User: What chemical problem does a binder face on Cu-Zn superoxide dismutase from Hydra vulgaris? I have the target and a 65-residue minibinder.

Target: MWWYLFAIALNVNCAPVSQEDGNVIKRYPYIVRNENRIVALVELQGNNIKGEIWFDQSYNDATYIEGYISGVSPGKHGFHIHEFGKLSDGCKDAGAHYNPLMVNHGGNMDKVRHIGDLGNIDVGKDGVVQLSLKDTVVNLFGNYSVIGRTLVVHLNEDDLGKADNEESKKTGNAGPRIACGIIKRVMHY

Starting binder: MSALEKFMRKLAEELGLTPEEYEKVAERFEKYAPPNMSEKSKRSMFLFLANRHLREKFYREGRRR

A model of the two together, with the target as the first chain:
Amino acid sequence: MWWYLFAIALNVNCAPVSQEDGNVIKRYPYIVRNENRIVALVELQGNNIKGEIWFDQSYNDATYIEGYISGVSPGKHGFHIHEFGKLSDGCKDAGAHYNPLMVNHGGNMDKVRHIGDLGNIDVGKDGVVQLSLKDTVVNLFGNYSVIGRTLVVHLNEDDLGKADNEESKKTGNAGPRIACGIIKRVMHY
Amino acid sequence: MSALEKFMRKLAEELGLTPEEYEKVAERFEKYAPPNMSEKSKRSMFLFLANRHLREKFYREGRRR
């Protein structure tokens, strides 16, 4: 039995992580048995755009953001969490980037960034991108939690706050919102 | 049966999915896969969805004991 599980693990592009009990499934390196864990799902929707994005965080750890988005034009598109869980008016009712700390816009790797600043997705020639992000700023716990807020894909590339204009420091010049979905906690217990 | 469907069924079998589990993963795949995806992207997307299914299953079954 156990040797069969090791054989299955060889077919998965994932490394094991620590486990709290005797059940080890090599195909799930980020699954941690922890009473303090939040999993959330975004069902992203736009005009011919669909996506399924999972947020997964154990307490005091990074948030893992994984999923697939399809139907988007090839190239880079701004990818942000917006403040309100409202999808109406072409995603405009979601408000601005989630920025409770009142700092300038940046890229997801920048020290100074909105909590919602996830940089760009890089969409392939067939209109598809696979996401696999590890983020230390996005949090599913506490007062700054992103649960219930809106994930948005933009038409244009986010300049990551690096262009010489004020709009760069606010939105990254990412332009119109082409798809969005609410970050909904998945209740499994 | 198409080459893609053969790949998907073979992968599901190798992963130990039941036929019912395969049907659920295949339904999710069809929901998100546009018709003109490359074959490489289709294979990658199906593998991702199958792994997500197994992760969800492990999460449910792997409650602390």
């Amino acid at each position: 039995m156990w040797w069969y599980l090791f054989a299955i693990a060889l077919n998965v592009n994932c490394a094991p992580v620590s486990q709290e009990d005797g059940n080890v499934i090599k195909r799930y390196p980020y699954i941690v048995r922890n009473e303090n864990r939040i999993v959330a799902l975004v069902e992203l929707q736009g005009n011919n755009i669909k996506g399924e994005i999972w947020f997964d965080q154990s307490y005091n750890d990074a948030t893992y953001i994984e999923g697939y988005i399809s139907g988007v034009s090839p190239g880079k598109h701004g990818f942000h969490i917006h403040e309100f869980g409202k999808l109406s008016d072409g995603c405009k009712d979601a408000g601005a980037h989630y920025n409770p700390l009142m700092v300038n816009h940046g890229g997801n790797m920048d020290k100074v960034r909105h909590i919602g600043d996830l940089g760009n997705i890089d969409v392939g020639k067939d209109g598809v991108v696979q996401l696999s992000l590890k983020d230390t700023v996005v949090n599913l716990f506490g007062n700054y939690s992103v649960i219930g807020r809106t994930l948005v894909v933009h038409l244009n590339e986010d300049d990551l706050g690096k262009a010489d204009n004020e709009e760069s420091k606010k939105t990254g010049n990412a332009g119109p919102r082409i798809a969005c979905g609410i970050i909904k906690r998945v209740m499994h217990y | 049966m198409s080459a893609l469907e053969k790949f998907m069924r073979k992968l599901a079998e190798e992963l130990g999915l039941t036929p019912e589990e395969y049907e659920k993963v295949a339904e999710r795949f069809e929901k998100y896969a546009p018709p003109n995806m490359s074959e490489k992207s289709k294979r990658s997307m199906f593998l991702f969805l199958a792994n997500r299914h197994l992760r969800e299953k492990f999460y449910r079954e792997g409650r602390r004991r």

Model: It must cover a set of strands and neighboring loops where aromatic and charged side chains are interspersed, without burying charges unpaired. The starting binder rests its third helix on the target's W54, E66 and Y68, while a loop reaches S70 and D126. Every structure and effect here is computed, not measured.

User: In the binder's third helix, R60 has no steady target contact. What happens to binding with R60F?

Model: Predicted binding increases greatly. The phenylalanine lies against the target's V186, M187, H188 and Y189, and the pose shifts, adding hydrogen bonds to Y189 and Y68. The ring probably buries surface that the flexible, charged arginine leaves unused. This candidate becomes the parent sequence.

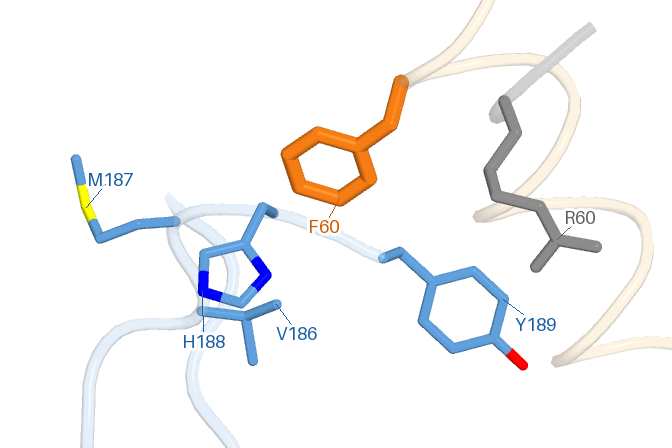
R60F beside target V186, M187, H188 and Y189, with the old side chain gray, the new one orange and target residues blue. These views use one predicted model apiece and draw its polar contacts as dashes; the text goes by what most predictions agree on, which may be fewer bonds.

User: Binder loop residue S38 hydrogen-bonds to target D126, and M45 in the third helix rests on target Y68. Is S38R+M45L an improvement over the parent sequence?

Model: No, it is predicted to be a large step backward. No reliable pose emerges, so there are no new contacts to interpret and neither substitution can be blamed alone. Both are dropped.

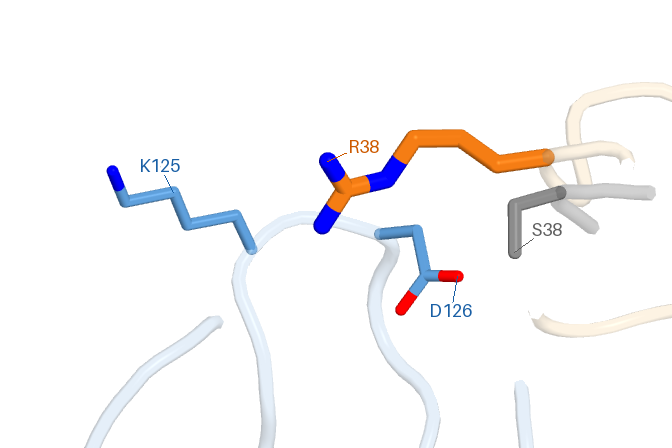
S38R with target K125 and D126.

User: The binder's P34 sits in a loop against target S70. Would P34E change binding?

Model: Yes, the model has it binding far more weakly. The glutamate forms a salt bridge with target K50, but the binder moves, and its R28 and H53 lose their hydrogen bonds to Y189. An exposed ion pair apparently cannot repay that disruption. The parent sequence stands.

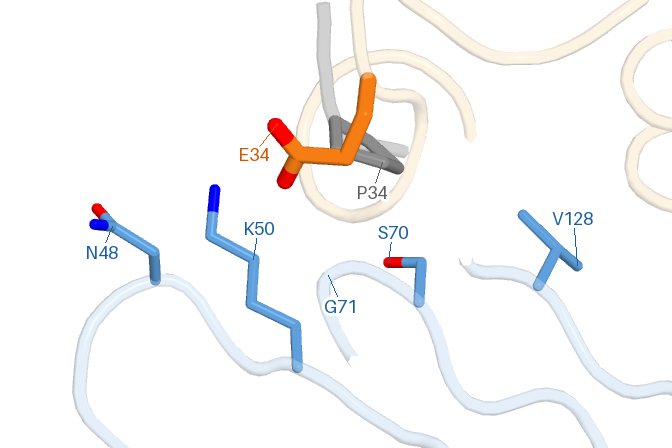
P34E near target K50, S70 and G71.

User: G62, in the binder's tail, makes no steady contact. Is G62L a tighter or a looser binder?

Model: Looser, by prediction. Leucine reaches target V32, but the shifted pose loses those same Y189 hydrogen bonds and the salt bridge from binder R52 to target E66. The tail may need glycine's flexibility, and glycine stays.

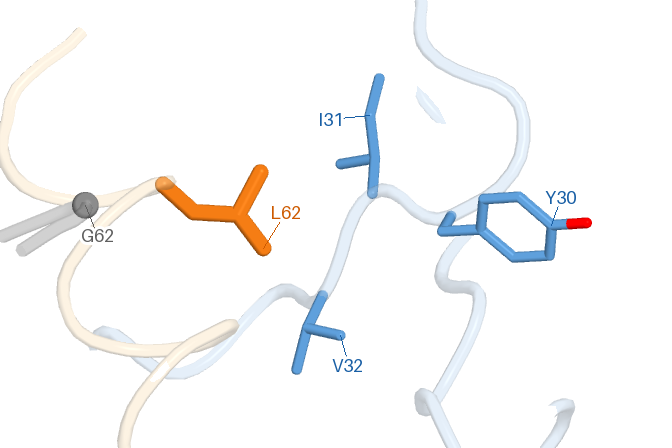
G62L beside target Y30, I31 and V32.

User: Y32, in the binder's second helix, covers target K50, G51 and E52 and has a backbone hydrogen bond with S70. What does Y32H do to the strength of the complex?

Model: It greatly weakens the modelled complex. Histidine hydrogen-bonds to target E52 and Y68 but gives up K50, G51 and S70, and the R52 salt bridge to E66 goes too. Its new partners seem to draw the binder out of register, so it is not kept.

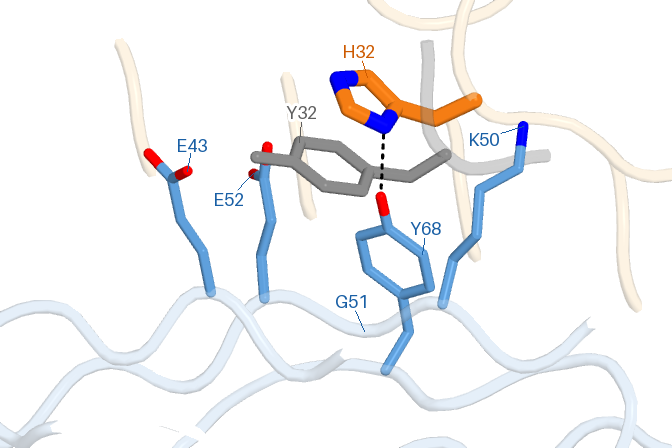
Y32H among target E43, K50, G51, E52 and Y68.

User: In the third helix, binder E56 pairs with target R37, touches W54 and Y189, and lies near the target's D56. What happens with E56M?

Model: Binding is expected to increase. Methionine nestles among target V39, W54, V186 and Y189. Filling this nonpolar patch and removing the repulsion from D56 probably outweigh the losses, which include the R37 salt bridge. E56M joins the parent sequence.

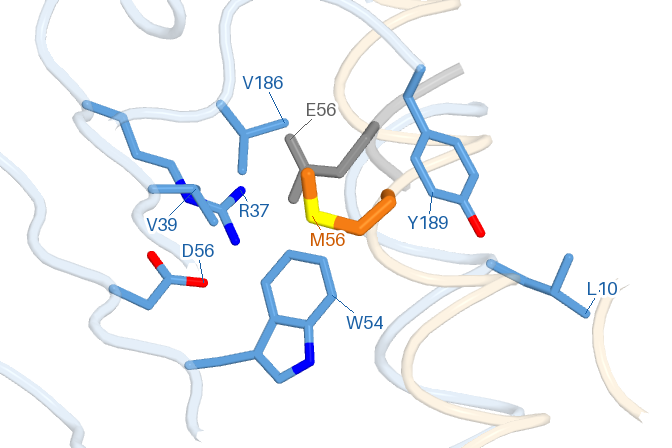
E56M with target R37, V39, W54, D56, V186 and Y189.

User: With binder M56 against those four residues, is M56Q an improvement?

Model: No, the prediction is far worse. Glutamine keeps W54 and Y189 but loses both valines. It is neutral and about as long as methionine, which suggests that the patch rewards nonpolar character, beyond the mere removal of charge. Methionine remains.

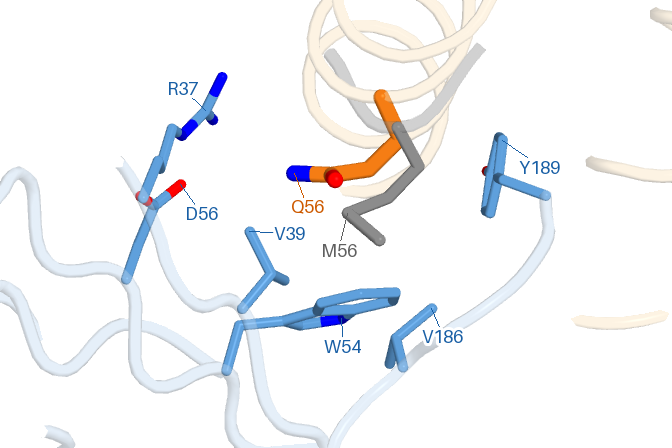
M56Q with target V39, W54, V186 and Y189.

User: Neither L47 in the binder's third helix nor R64 in its tail steadily touches the target. Would L47Q+R64I bind any differently?

Model: Yes, more strongly in the model. Neither new side chain makes steady contact, though the pose shifts and binder R65 gains a backbone hydrogen bond with target R37. The contacts don't really explain the gain or assign it to either substitution. Both carry forward.

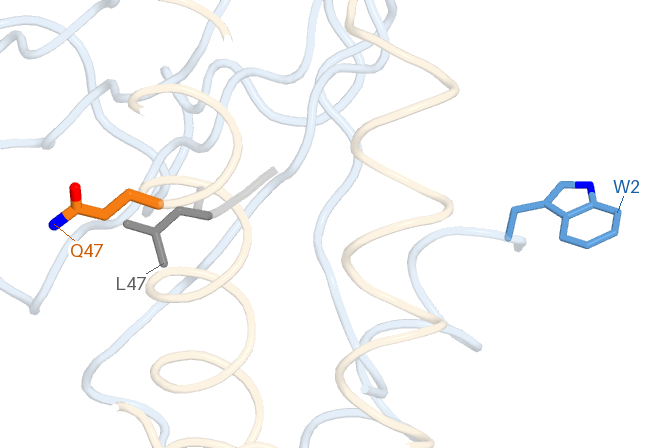
L47Q, with target W2 drawn.

User: Back at binder P34, against target S70, is P34S tighter or looser?

Model: It is predicted to be tighter. Serine only grazes target S70 and G71, while binder S41 gains contact with V128 and M45 loses a backbone hydrogen bond to Y68. A small, neutral residue may let the loop settle without the pull that glutamate's charge exerts. P34S enters the parent sequence.

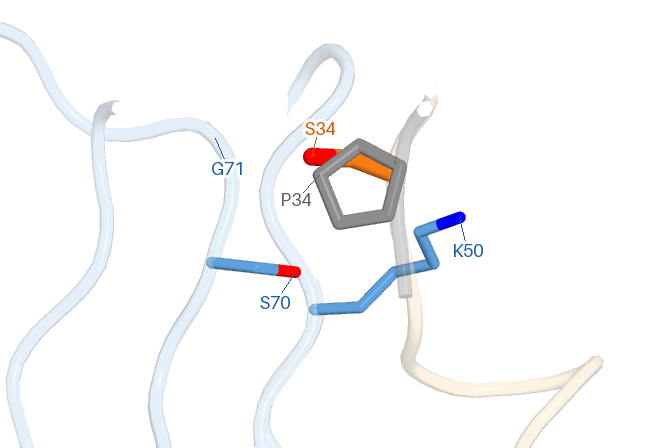
P34S near target K50, S70 and G71.

User: Binder S38 holds target D126 through backbone and side-chain hydrogen bonds. What does S38T do to the complex?

Model: Nothing notable to its predicted strength. Threonine preserves both bonds, presumably because it also offers a hydroxyl, though binder S41 slips off target V128. Serine is retained.

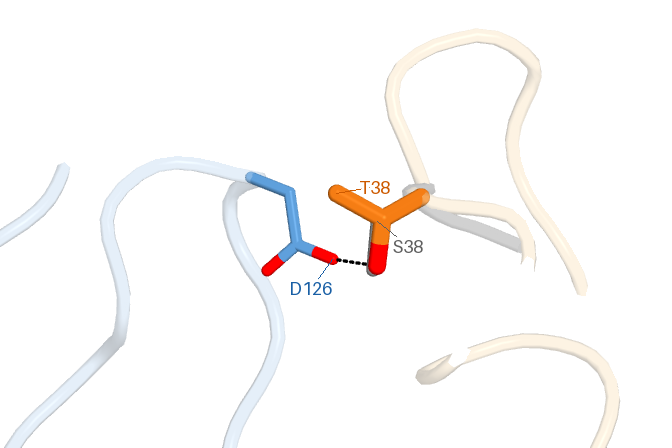
S38T at target D126.

User: Binder Y32 now hydrogen-bonds to target E43, besides its contacts with K50, G51, E52 and S70. What happens with Y32T?

Model: Computed binding increases. Threonine keeps just G51 and the backbone bond with S70, and the shifted binder adds an S34 hydrogen bond and M37 packing at that same target serine. A compact side chain probably lets the loop close in, whereas histidine abandons S70. Y32T is carried forward.

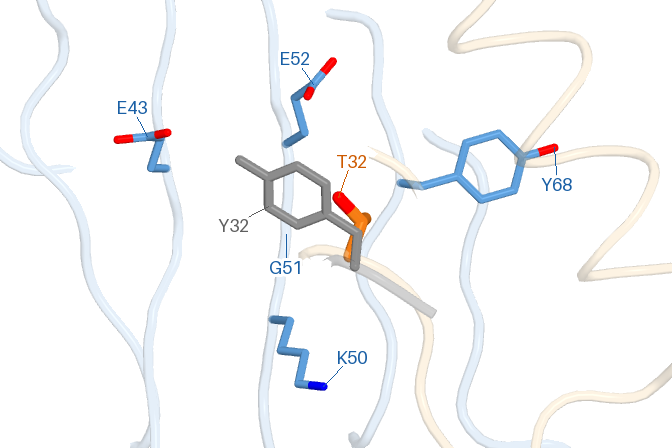
Y32T among target E43, K50, G51, E52 and Y68.

User: F48, in the binder's third helix, lies across target W54, E66, G67 and Y68. Is F48W an improvement?

Model: No, the predictions put it on par. Tryptophan touches the same four residues, while the pose adjusts and loses a few contacts, including binder R52's salt bridge to target D56. Phenylalanine seems to cover this surface adequately, and it stays.

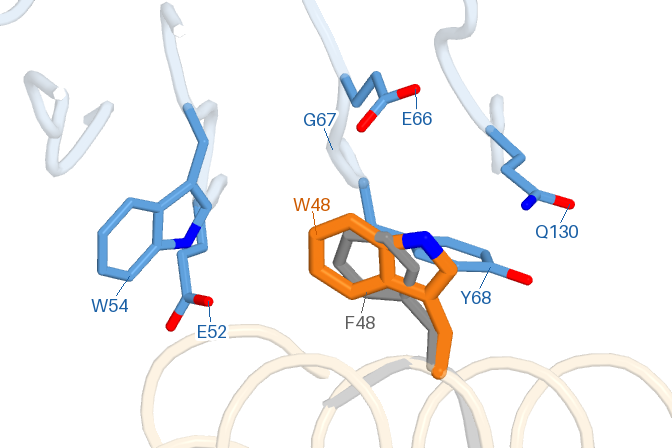
F48W with target W54, E66, G67 and Y68, the old binder overlaid on the new pose.

User: Binder M45 leans on target Y68. Would M45V change binding?

Model: Yes, it is expected to bind more weakly. Valine still touches Y68, but the binder's T32, A33 and S34 lose contacts with target G51, K50 and S70, respectively. A short, beta-branched residue suits a helix poorly and may tilt the binder. The parent sequence keeps methionine.

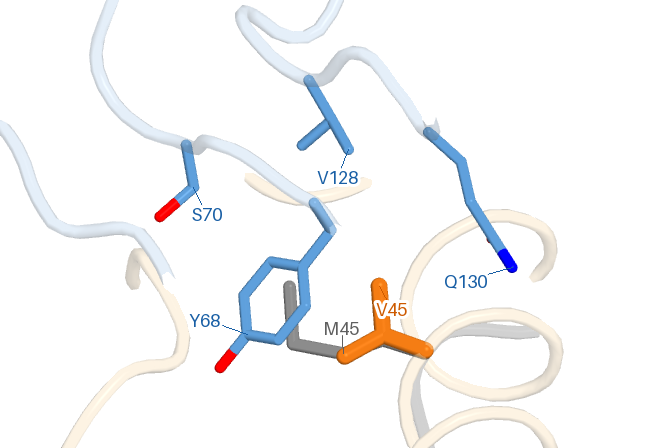
M45V near target Y68, S70, V128 and Q130.

User: Y59, late in the binder's third helix, rests against target R37. Is Y59H tighter or looser?

Model: Neither; predicted affinity matches the parent sequence. Histidine touches and hydrogen-bonds to target N34 and R37, but such bonds may do little more than replace those to water. It is not adopted.

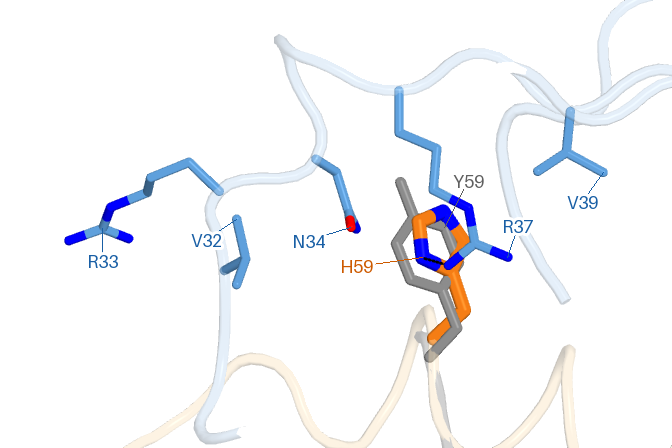
Y59H beside target R33, N34 and R37.

User: Binder S38 is still bonded to target D126. What does S38T do now that the parent sequence has T32?

Model: Again the model shows no notable change. The pose shifts, the D126 bonds persist, and binder S41 once more loses target V128. The extra methyl appears to offer nothing, so serine stays.

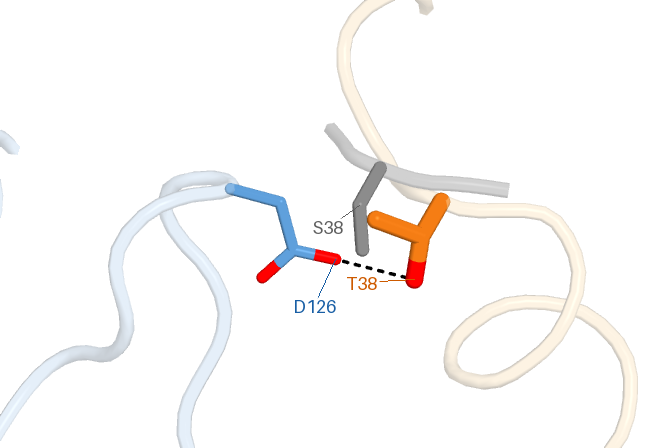
S38T next to target D126.

User: Which design comes out best, and what does this target want?

Model: The best carries Y32T+P34S+L47Q+E56M+R60F+R64I. It has a confidently modelled interface and is predicted to bind far better than the start.

Final binder: MSALEKFMRKLAEELGLTPEEYEKVAERFEKTASPNMSEKSKRSMFQFLANRHLRMKFYFEGRIR

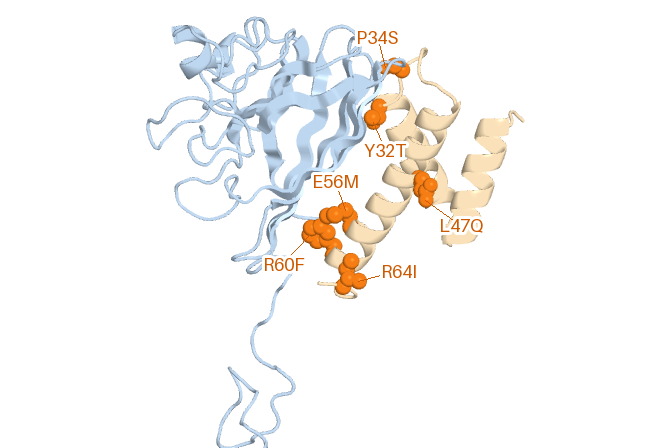
The final complex, with the target pale blue, the binder pale orange and side chains that differ from the start as orange spheres.

The predictions favor nonpolar side chains along the binder's third helix: phenylalanine at 60 against the target's V186 to Y189, methionine at 56 against V39, W54 and Y189, an aromatic at 48 over G67 and Y68, and methionine at 45 on Y68. Alongside these, binder R52 and R55 pair with target D56 and E66, R28 pairs with E52, and H53 hydrogen-bonds to Y189. Around the loop, the predictions favor small hydroxyl-bearing residues, with T32 and S34 at target S70, and serine or threonine at 38 joining S41 at D126.

They disfavor glutamate or glutamine at binder position 56, glutamate at 34, histidine at 32, valine at 45, leucine at 62 and the S38R+M45L pair. A new salt bridge or hydrogen bond tends not to help the modelled complex when it displaces contacts elsewhere.